Antibody mutations against a DUF4258 domain-containing protein

The target is a DUF4258 domain-containing protein from a Candidatus Woesearchaeota archaeon.

Target sequence: MIEISVHARVAMSEDGISEEEINMCLERGELEIKQLVQEEMRYGKQLEFKDKTIMVIYTYRKEGTRVITAYLIRRKKWQQNK

Starting Fv, numbered sequentially along each chain: VH: QVQLQESGPGLVKPSETLSLTCTVSGGSVSNRYILWGWIRQPPGKGLEWIGSIYSDGVSNYNPSLKSRVTISVDTSKNQFSLKMNSMTAADTAVYYCARAQVLRLDVDTSPESIVINYWGQGTLVTVSS VL: QSALTQPPSVSGAPGQRVAISCTGSSANIGAGNGVHWYQQLPRTAPKLLIYGKNFLRSGVPDRFSGSQSGTSASLVITGLQPEDEADYFCQSDDNSLDAVVFGTGTKVTVL

Structure prediction before any mutation:
């Protein structure tokens, strides 16, 4: 079972990420990272779509997968826009 | 998955131009959110960023090398390349191509930072007469 | 010269804790830019170990951890193992140079 946290739903709205895209990333995405936060292991998967790439941060709970947040991969803006 | 392979001459004469190509497989160079970069390492020494490019041609170079370096992308061949003019013995190094992304440092809010998540195996370039 | 400075070498016995410092400036680490760490085994390409504050690359043991404060960062290896013997490099973005910068590198020796 996949549960999307309230925080993650806000982040998804801000970045234009749909629940379908979250589910596709969790199913097909590449496992990139893990992070231990307050004794809970978090994982990050990344999936490339036609016009965007998303990162989904999630953890495992008794009920299944819980999505902590998600965001668009963005480009570097250098100060040399001088 | 994504693989990067450098190709080009292993020997370059002083004052000549180095030309290297990186062939990408298992992924596309046309993704506009991926940085394609070059890094070098003189034998027994540290890493030096040469520069990077996005698929639309937006590039960034190490200021100390900028005057003699050009990085380009060829999306039709799924490749990107490095040209470095006026080679000297000090430029003898292993040259790596790399795939990088801007990733977040924190789950909530934080500066985004360039992370180099895929490296080629490296190719030694020796500058010698 | 390099914008990020590391000690040339550190050593420890198996099971010990070692720490590798990475010292930068207000233009890079001090600007809040992340610090990333790469492990380079002999005659191999570097590989991403940790980015930011403890985002470990998949497959990296949790005995590796990173931290940063002010203009400095640290990589800590607990429970040192023989396979940890390698060169380690820190990396950040530098806002003054508008470039990626690497640390000077640290050789970890397991005694």
């Amino acid at each position: 079972m996949i549960e999307i946290s309230v925080h993650a739903r806000v982040a998804m709205s801000e970045d234009g990420i749909s629940e379908e895209e979250i589910n596709m990333c969790l199913e097909r995405g590449e496992l990139e990272i893990k992070q231990l936060v307050q004794e809970e292991m978090r994982y990050g998967k990344q999936l490339e779509f036609k016009d965007k790439t998303i990162m989904v941060i999630y953890t495992y709970r008794k009920e299944g997968t819980r999505v902590i947040t998600a965001y668009l991969i963005r480009r570097k803006k250098w100060q040399q826009n001088k | 998955q994504v693989q990067l392979q450098e190709s080009g001459p292993g020997l370059v004469k002083p004052s000549e131009t180095l030309s290297l190509t990186c062939t990408v497989s298992g992924g596309s160079v046309s993704n506009r959110y991926i940085l394609w970069g070059w890094i070098r390492q003189p034998p027994g020494k540290g890493l030096e960023w040469i520069g990077s490019i996005y698929s639309d041609g937006v590039s960034n170079y190490n200021p100390s090398l900028k005057s003699r370096v050009t990085i380009s992308v060829d999306t039709s061949k799924n490749q990107f390349s490095l040209k470095m003019n006026s080679m000297t013995a000090a430029d003898t190094a292993v040259y790596y191509c790399a795939r990088a992304q801007v990733l977040r440092l924190d789950v909530d809010t934080s500066p985004e930072s360039i992370v180099i998540n895929y490296w080629g195996q490296g190719t030694l370039v020796t500058v010698s007469s | 010269q390099s914008a990020l400075t590391q000690p040339p070498s550190v050593s420890g016995a198996p099971g010990q804790r070692v720490a590798i410092s990475c010292t930068g400036s207000s233009a890079n680490i001090g600007a809040g830019n992340g610090v990333h760490w790469y492990q380079q085994l002999p005659r191999t390409a570097p590989k991403l170990l940790i980015y930011g504050k403890n985002f470990l690359r998949s497959g990296v043991p949790d005995r590796f951890s990173g931290s940063q404060s002010g203009t400095s960062a640290s990589l800590v290896i607990t429970g040192l193992q023989p396979e940890d013997e390698a060169d380690y490099f820190c990396q950040s973005d530098d806002n003054s140079l508008d470039a990626v910068v690497f640390g000077t590198g640290t050789k970890v020796t397991v005694l």

All structures and changes in binding described here were predicted by computation, and none was measured.

1. VL Y51→F left predicted affinity essentially unchanged. This framework tyrosine rested against target I33, and phenylalanine did the same, so the hydroxyl appeared dispensable for that hydrophobic contact. The starting design remained the parent sequence.

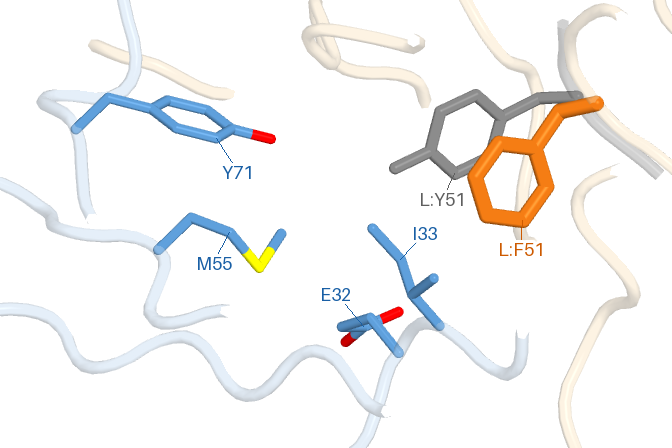
VL Y51→F near target E32, I33, M55 and Y71, with the old side chain in gray, the new one in orange and target residues in blue. Dashes in these pictures mark polar contacts in a single prediction; the text counts only contacts that most of the models share.

2. With VL N54→K/D94→T, predicted affinity fell. In CDR-L2, K54 lay against target Q35, which asparagine had only grazed, while position 94 in CDR-L3 gave up its faint contact with target W78. Elsewhere, the packing around W78 rearranged and VH R32 lost its backbone hydrogen bond to target R75. These indirect shifts may have outweighed the new contact, and neither mutation was kept.

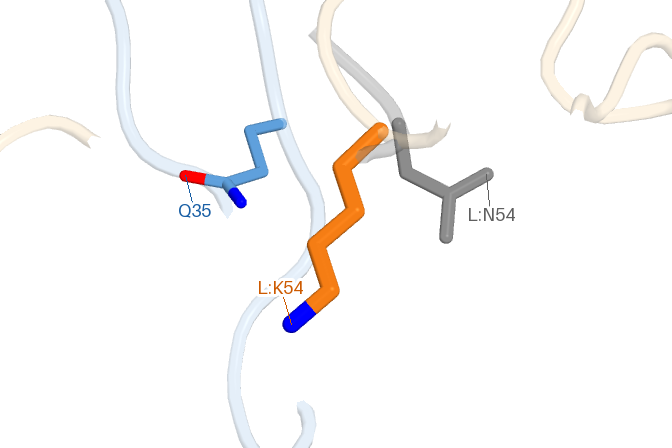
VL N54→K beside target Q35.

3. VH Y33→D/V102→T gave a predicted gain. The CDR-H1 tyrosine had leaned on target K52, R74 and R75, whereas aspartate made only glancing contacts, though its negative charge plausibly suited such basic surroundings. In CDR-H3, threonine kept valine's contact with target K76, lost the one with R75, and hydrogen-bonded to the R74 backbone. The gain came despite VH E112 losing its salt bridge to target R74. Both mutations entered the parent sequence, with their separate contributions unresolved.

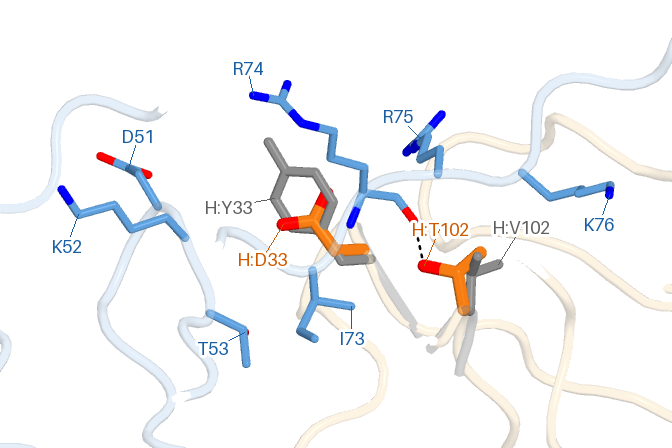
VH Y33→D/V102→T with target K52, I73, R74, R75 and K76.

4. VH E112→D/VL S96→N made no appreciable difference in silico. The shorter CDR-H3 acid no longer lay against target R74, but its backbone still hydrogen-bonded to target K76, a bond that need not depend on side-chain length. N96 in CDR-L3 merely brushed target Q80, where serine had made no lasting contact. The parent sequence stayed as it was.

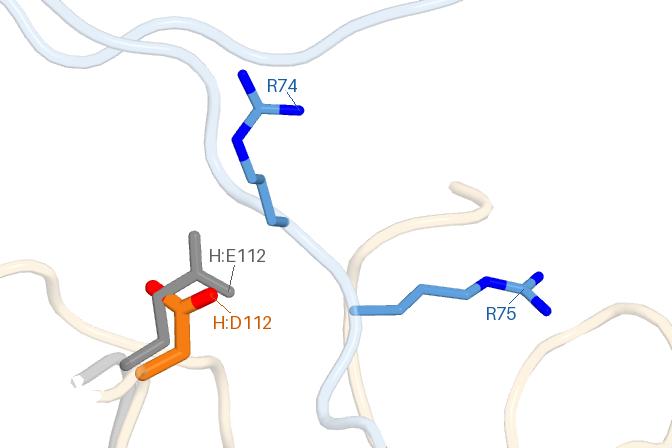
VH E112→D near target R74 and R75.

5. Predicted affinity held level with VH D33→E. The longer side chain settled against target I73, replacing aspartate's loose contacts, while VH E112 slipped off target R74. Either acid seemed acceptable beside this basic patch, and D33 was retained.

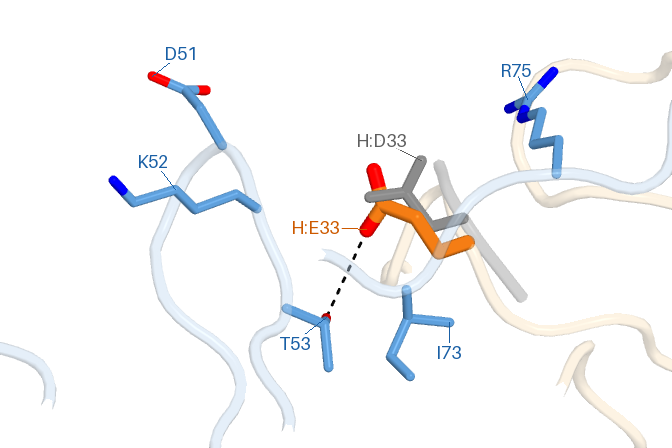
VH D33→E among target K52, T53, I73 and R75.

6. VH T102→V/I114→V performed about as well as the parent sequence in silico. Restoring valine at 102 exchanged the hydrogen bond to the target R74 backbone for contact with R75, and the smaller V114 still reached target K76 and W78. This hinted that D33 mattered more than T102 in candidate 3, although the second mutation and shifts in backbone bonding elsewhere clouded the comparison. The pair was not adopted.

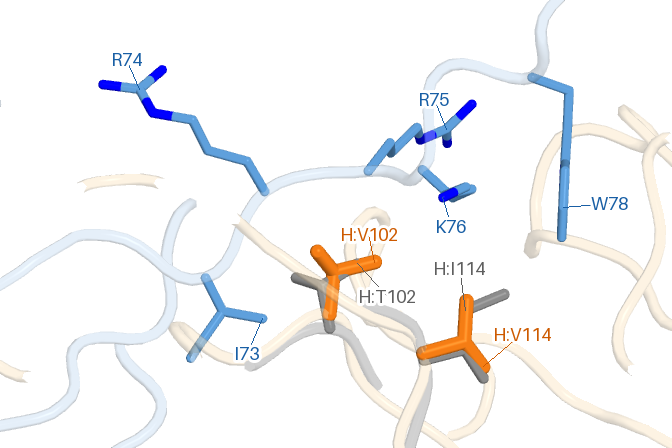
VH T102→V/I114→V with target R74, R75, K76 and W78.

7. VL R57→K brought neither a predicted gain nor a loss. The CDR-L2 arginine had formed a salt bridge with target E32, which lysine only skimmed. That ion pair apparently contributed little, as is common when solvent competes for the charges. Arginine stayed.

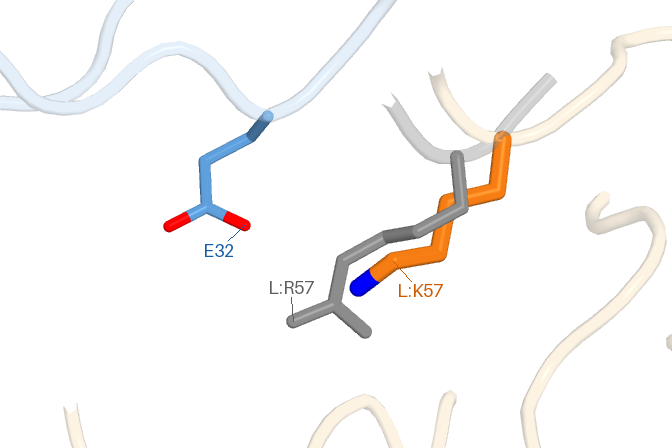
VL R57→K next to target E32.

8. Predicted affinity increased with VH L105→V. Neither leucine nor valine at this CDR-H3 position made sustained contact with the target, so direct packing did not explain the result. Nearby, VH Q101 came to rest on target I73, while VH T102 gained contact with target R75 and moved its hydrogen bond from the backbone of R74 to that of K76. The beta-branched valine may have favored a better-fitting loop shape. V105 joined the parent sequence.

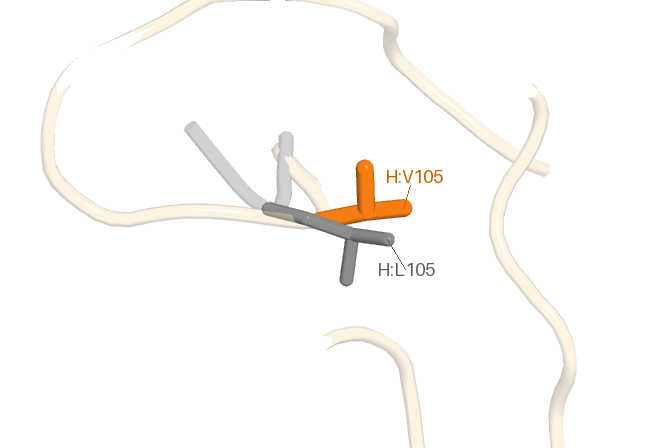
VH L105→V, with no target residue close enough to be drawn.

9. For VL L56→S, predicted affinity stayed roughly the same. Leucine and serine each paired with target K34 through a backbone-to-backbone hydrogen bond, suggesting that this CDR-L2 position did not need a large hydrophobic side chain as long as the main chain stayed in place. The mutation was not carried forward.

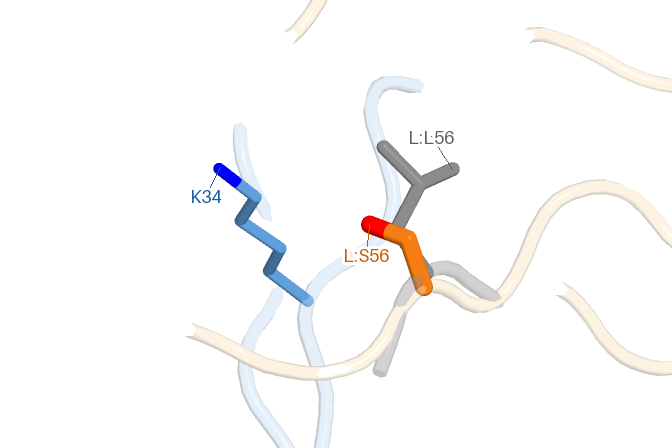
VL L56→S beside target K34.

10. VL S58→N/A99→I outperformed the parent sequence in silico. In CDR-L2, asparagine preserved serine's backbone pairing with target E32 and added packing against L31 and E32, covering more of that strand. I99 in CDR-L3 was as marginal to target W78 as alanine had been. The contacts made N58 the likelier contributor, but it was never tested alone. Both mutations were carried forward.

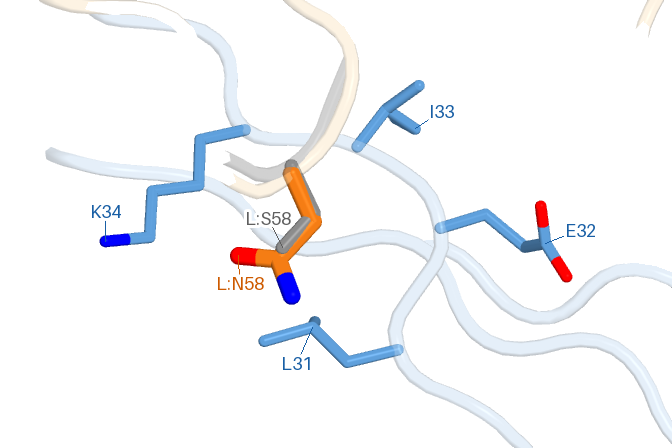
VL S58→N along target L31, E32, I33 and K34.

11. VH Y54→R/L103→I produced a large predicted loss. The CDR-H2 tyrosine had lain along target R75 and hydrogen-bonded to the K76 backbone. Arginine still touched R75, but lost the bond and brought positive charge up against it. In CDR-H3, isoleucine gave up leucine's contact with target I73. Either change could have been costly, and a new salt bridge from VH D33 to target R75 did not rescue the candidate, which was dropped.

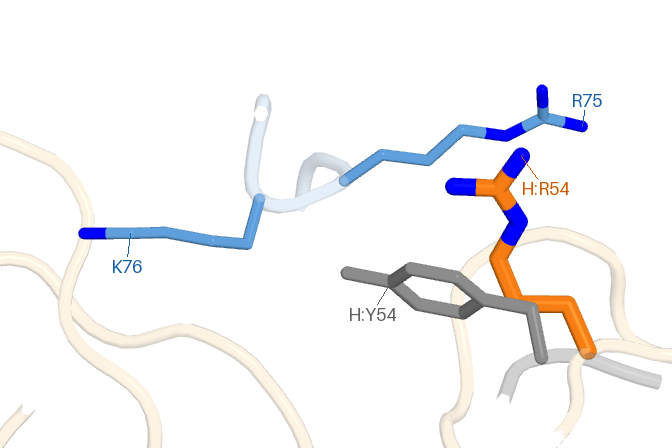
VH Y54→R with target R75 and K76.

12. Predicted affinity fell sharply with VH D33→W/R104→P. Tryptophan spread across target D51, K52, I73 and R74, touching more than aspartate had but removing its charge. In CDR-H3, R104 had made a salt bridge to target D15 and both packed against and formed a backbone hydrogen bond with target Y71. Proline kept only the packing. The lost polar interactions probably outweighed the added surface, and the parent sequence was retained.

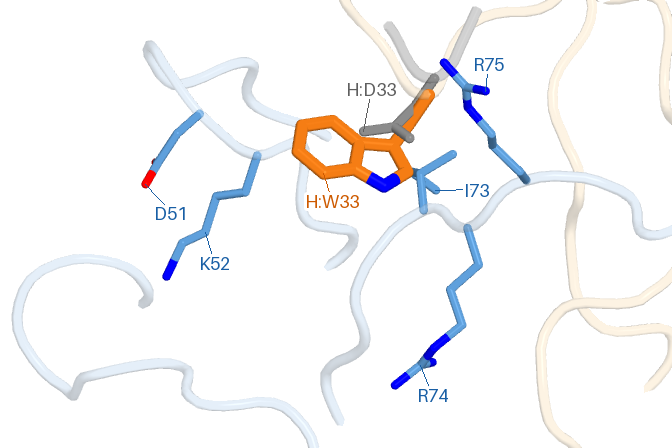
VH D33→W among target D51, K52, I73, R74 and R75.

13. VL F55→K/N95→D underperformed by a wide margin in silico. Lysine still lay against target I33 and Q35 in CDR-L2, and aspartate still met target Q79 in CDR-L3, so the contacts at the mutated sites offered little explanation. A flexible, charged side chain may have been a poor substitute for an aromatic ring over hydrophobic I33. Neither mutation was kept.

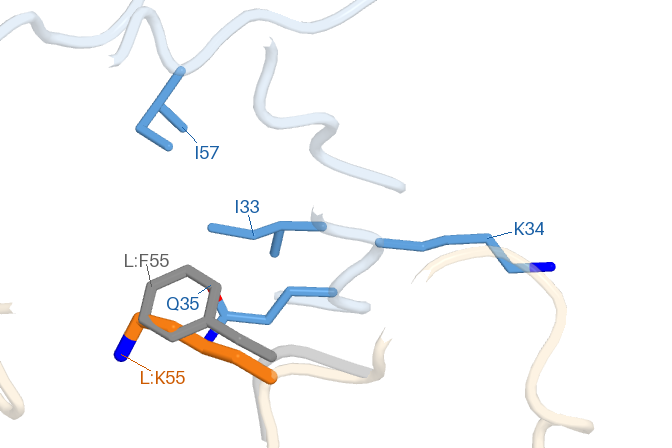
VL F55→K near target I33, K34, Q35 and I57.

14. A steep predicted loss followed VH V107→I/VL F55→D. The larger CDR-H3 residue touched target I57 in place of T69. Aspartate at VL 55 lost the ring's packing with target I33 and Q35, leaving only weak contact with K34 and Q35. Together with candidate 13, this suggested that charge suited position 55 poorly, though each case included another mutation. The pair was discarded.

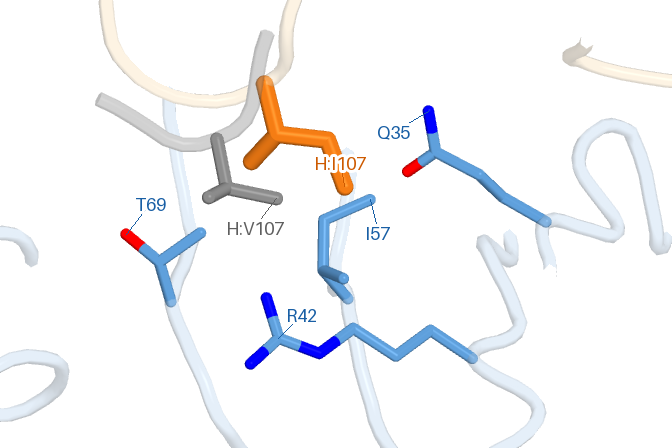
VH V107→I with target Q35, R42, I57 and T69.

15. With VH Y54→V/VL L56→D, predicted affinity decreased greatly. Valine still touched target R75 but, like arginine earlier, lacked tyrosine's hydrogen bond to the K76 backbone. D56 in VL lost the backbone pairing with target K34 that serine had preserved, despite the opposite charges of aspartate and lysine. Weakened anchoring on both chains was a plausible cause. The parent sequence stood.

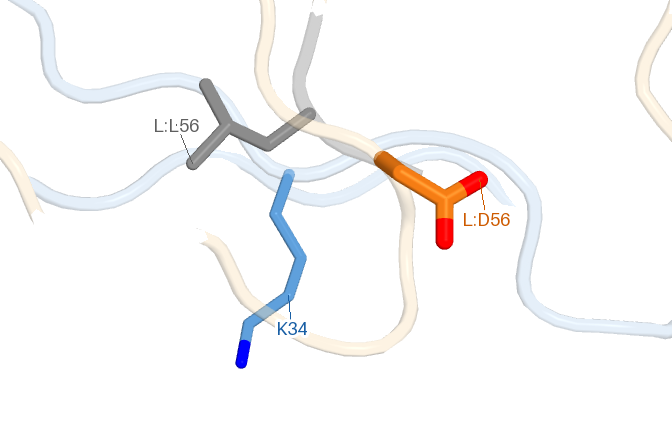
VL L56→D beside target K34.

16. VH D33→I/R104→T lowered predicted affinity substantially. Isoleucine moved the position 33 contact from target R74 to T53 and I73. Threonine lost the salt bridge to target D15 and the backbone bond to Y71, which it now hardly reached. As in candidate 12, the acid at 33 and the arginine at 104 disappeared together, so their costs could not be separated. Both original residues were retained.

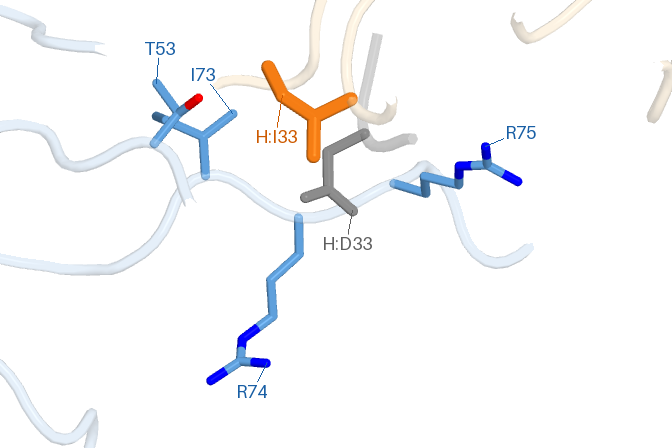
VH D33→I near target T53, I73, R74 and R75.

17. VH V107→T/VL D93→R led to a major predicted loss. Threonine shifted from target T69 to I57, as isoleucine had. In CDR-L3, D93 had formed a salt bridge with target K76 and rested against W78. Arginine lost those interactions and pressed its positive charge close to K76, making repulsion a likely contributor. VH R104 also lost its salt bridge to target D15. The candidate was set aside.

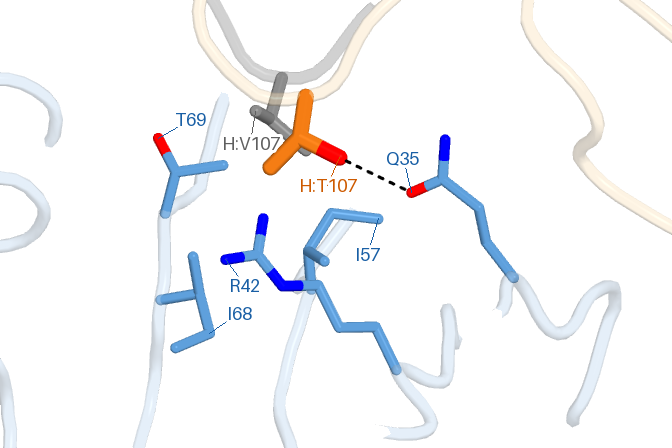
VH V107→T among target Q35, R42, I57 and T69.

18. Predicted affinity dropped markedly with VH R104→F/VL D98→N. Phenylalanine stayed against target Y71 but lost the backbone bond to it and the salt bridge to D15. In CDR-L3, asparagine kept contact with target W78 while giving up aspartate's packing and salt bridge with K82. Retaining the aromatic contacts apparently could not make up for removing the charges, and neither mutation was adopted.

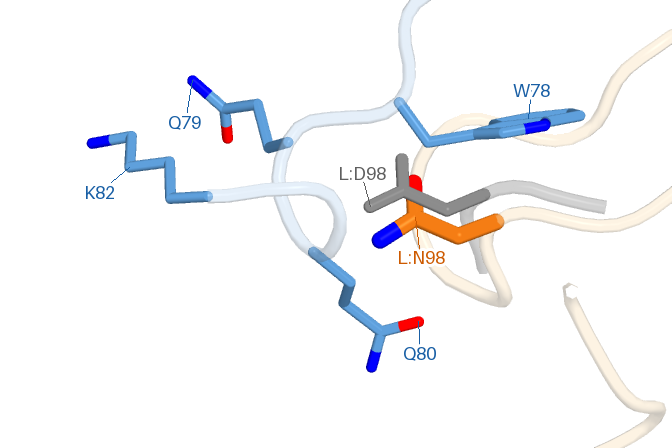
VL D98→N with target W78, Q79, Q80 and K82.

The best design overall was candidate 10, which carried VH Y33→D/V102→T/L105→V and VL S58→N/A99→I. Its predicted affinity was far above that of the starting design, and its interface was modelled with confidence.

Final sequence: VH: QVQLQESGPGLVKPSETLSLTCTVSGGSVSNRDILWGWIRQPPGKGLEWIGSIYSDGVSNYNPSLKSRVTISVDTSKNQFSLKMNSMTAADTAVYYCARAQTLRVDVDTSPESIVINYWGQGTLVTVSS VL: QSALTQPPSVSGAPGQRVAISCTGSSANIGAGNGVHWYQQLPRTAPKLLIYGKNFLRNGVPDRFSGSQSGTSASLVITGLQPEDEADYFCQSDDNSLDIVVFGTGTKVTVL

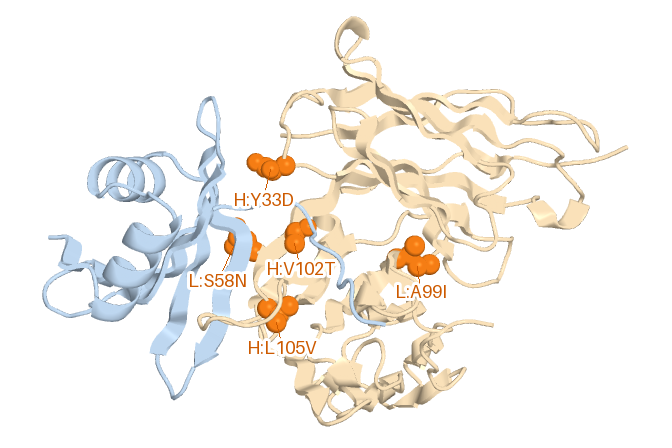
The whole final complex, with the target in pale blue, the antibody in pale orange and side chains that differ from the start as orange spheres.

Taken together, the predictions favored a binder that met the target's basic stretch from R74 to K82 with acids and hydrogen bonds. VH D56 paired with target R75, VL D93 with K76 and VL D98 with K82, while VH 33 accepted aspartate or glutamate. Tyrosine was preferred at VH 54, where it covered target R75 and reached the K76 backbone. Positive charge was favored at VH R104, opposite target D15 and against Y71. The rest of CDR-H3 supplied mostly aliphatic packing, with L103 on target I73, V107 on T69 and isoleucine or valine at 114 against K76 and W78. Valine was favored at VH 105, apparently through an indirect effect.

Along the target strand from L31 to Q35, the predictions favored aromatic rings at VL 51 and 55 over I33, backbone pairing from VL 56 and 58, and probably asparagine at 58. They argued against arginine at VH 54 or VL 93, charge at VL 55, replacing VH R104, neutralizing VL D98 and disrupting the backbone bond to target K34. Each of those warnings came from paired mutations, so the individual penalties remained uncertain.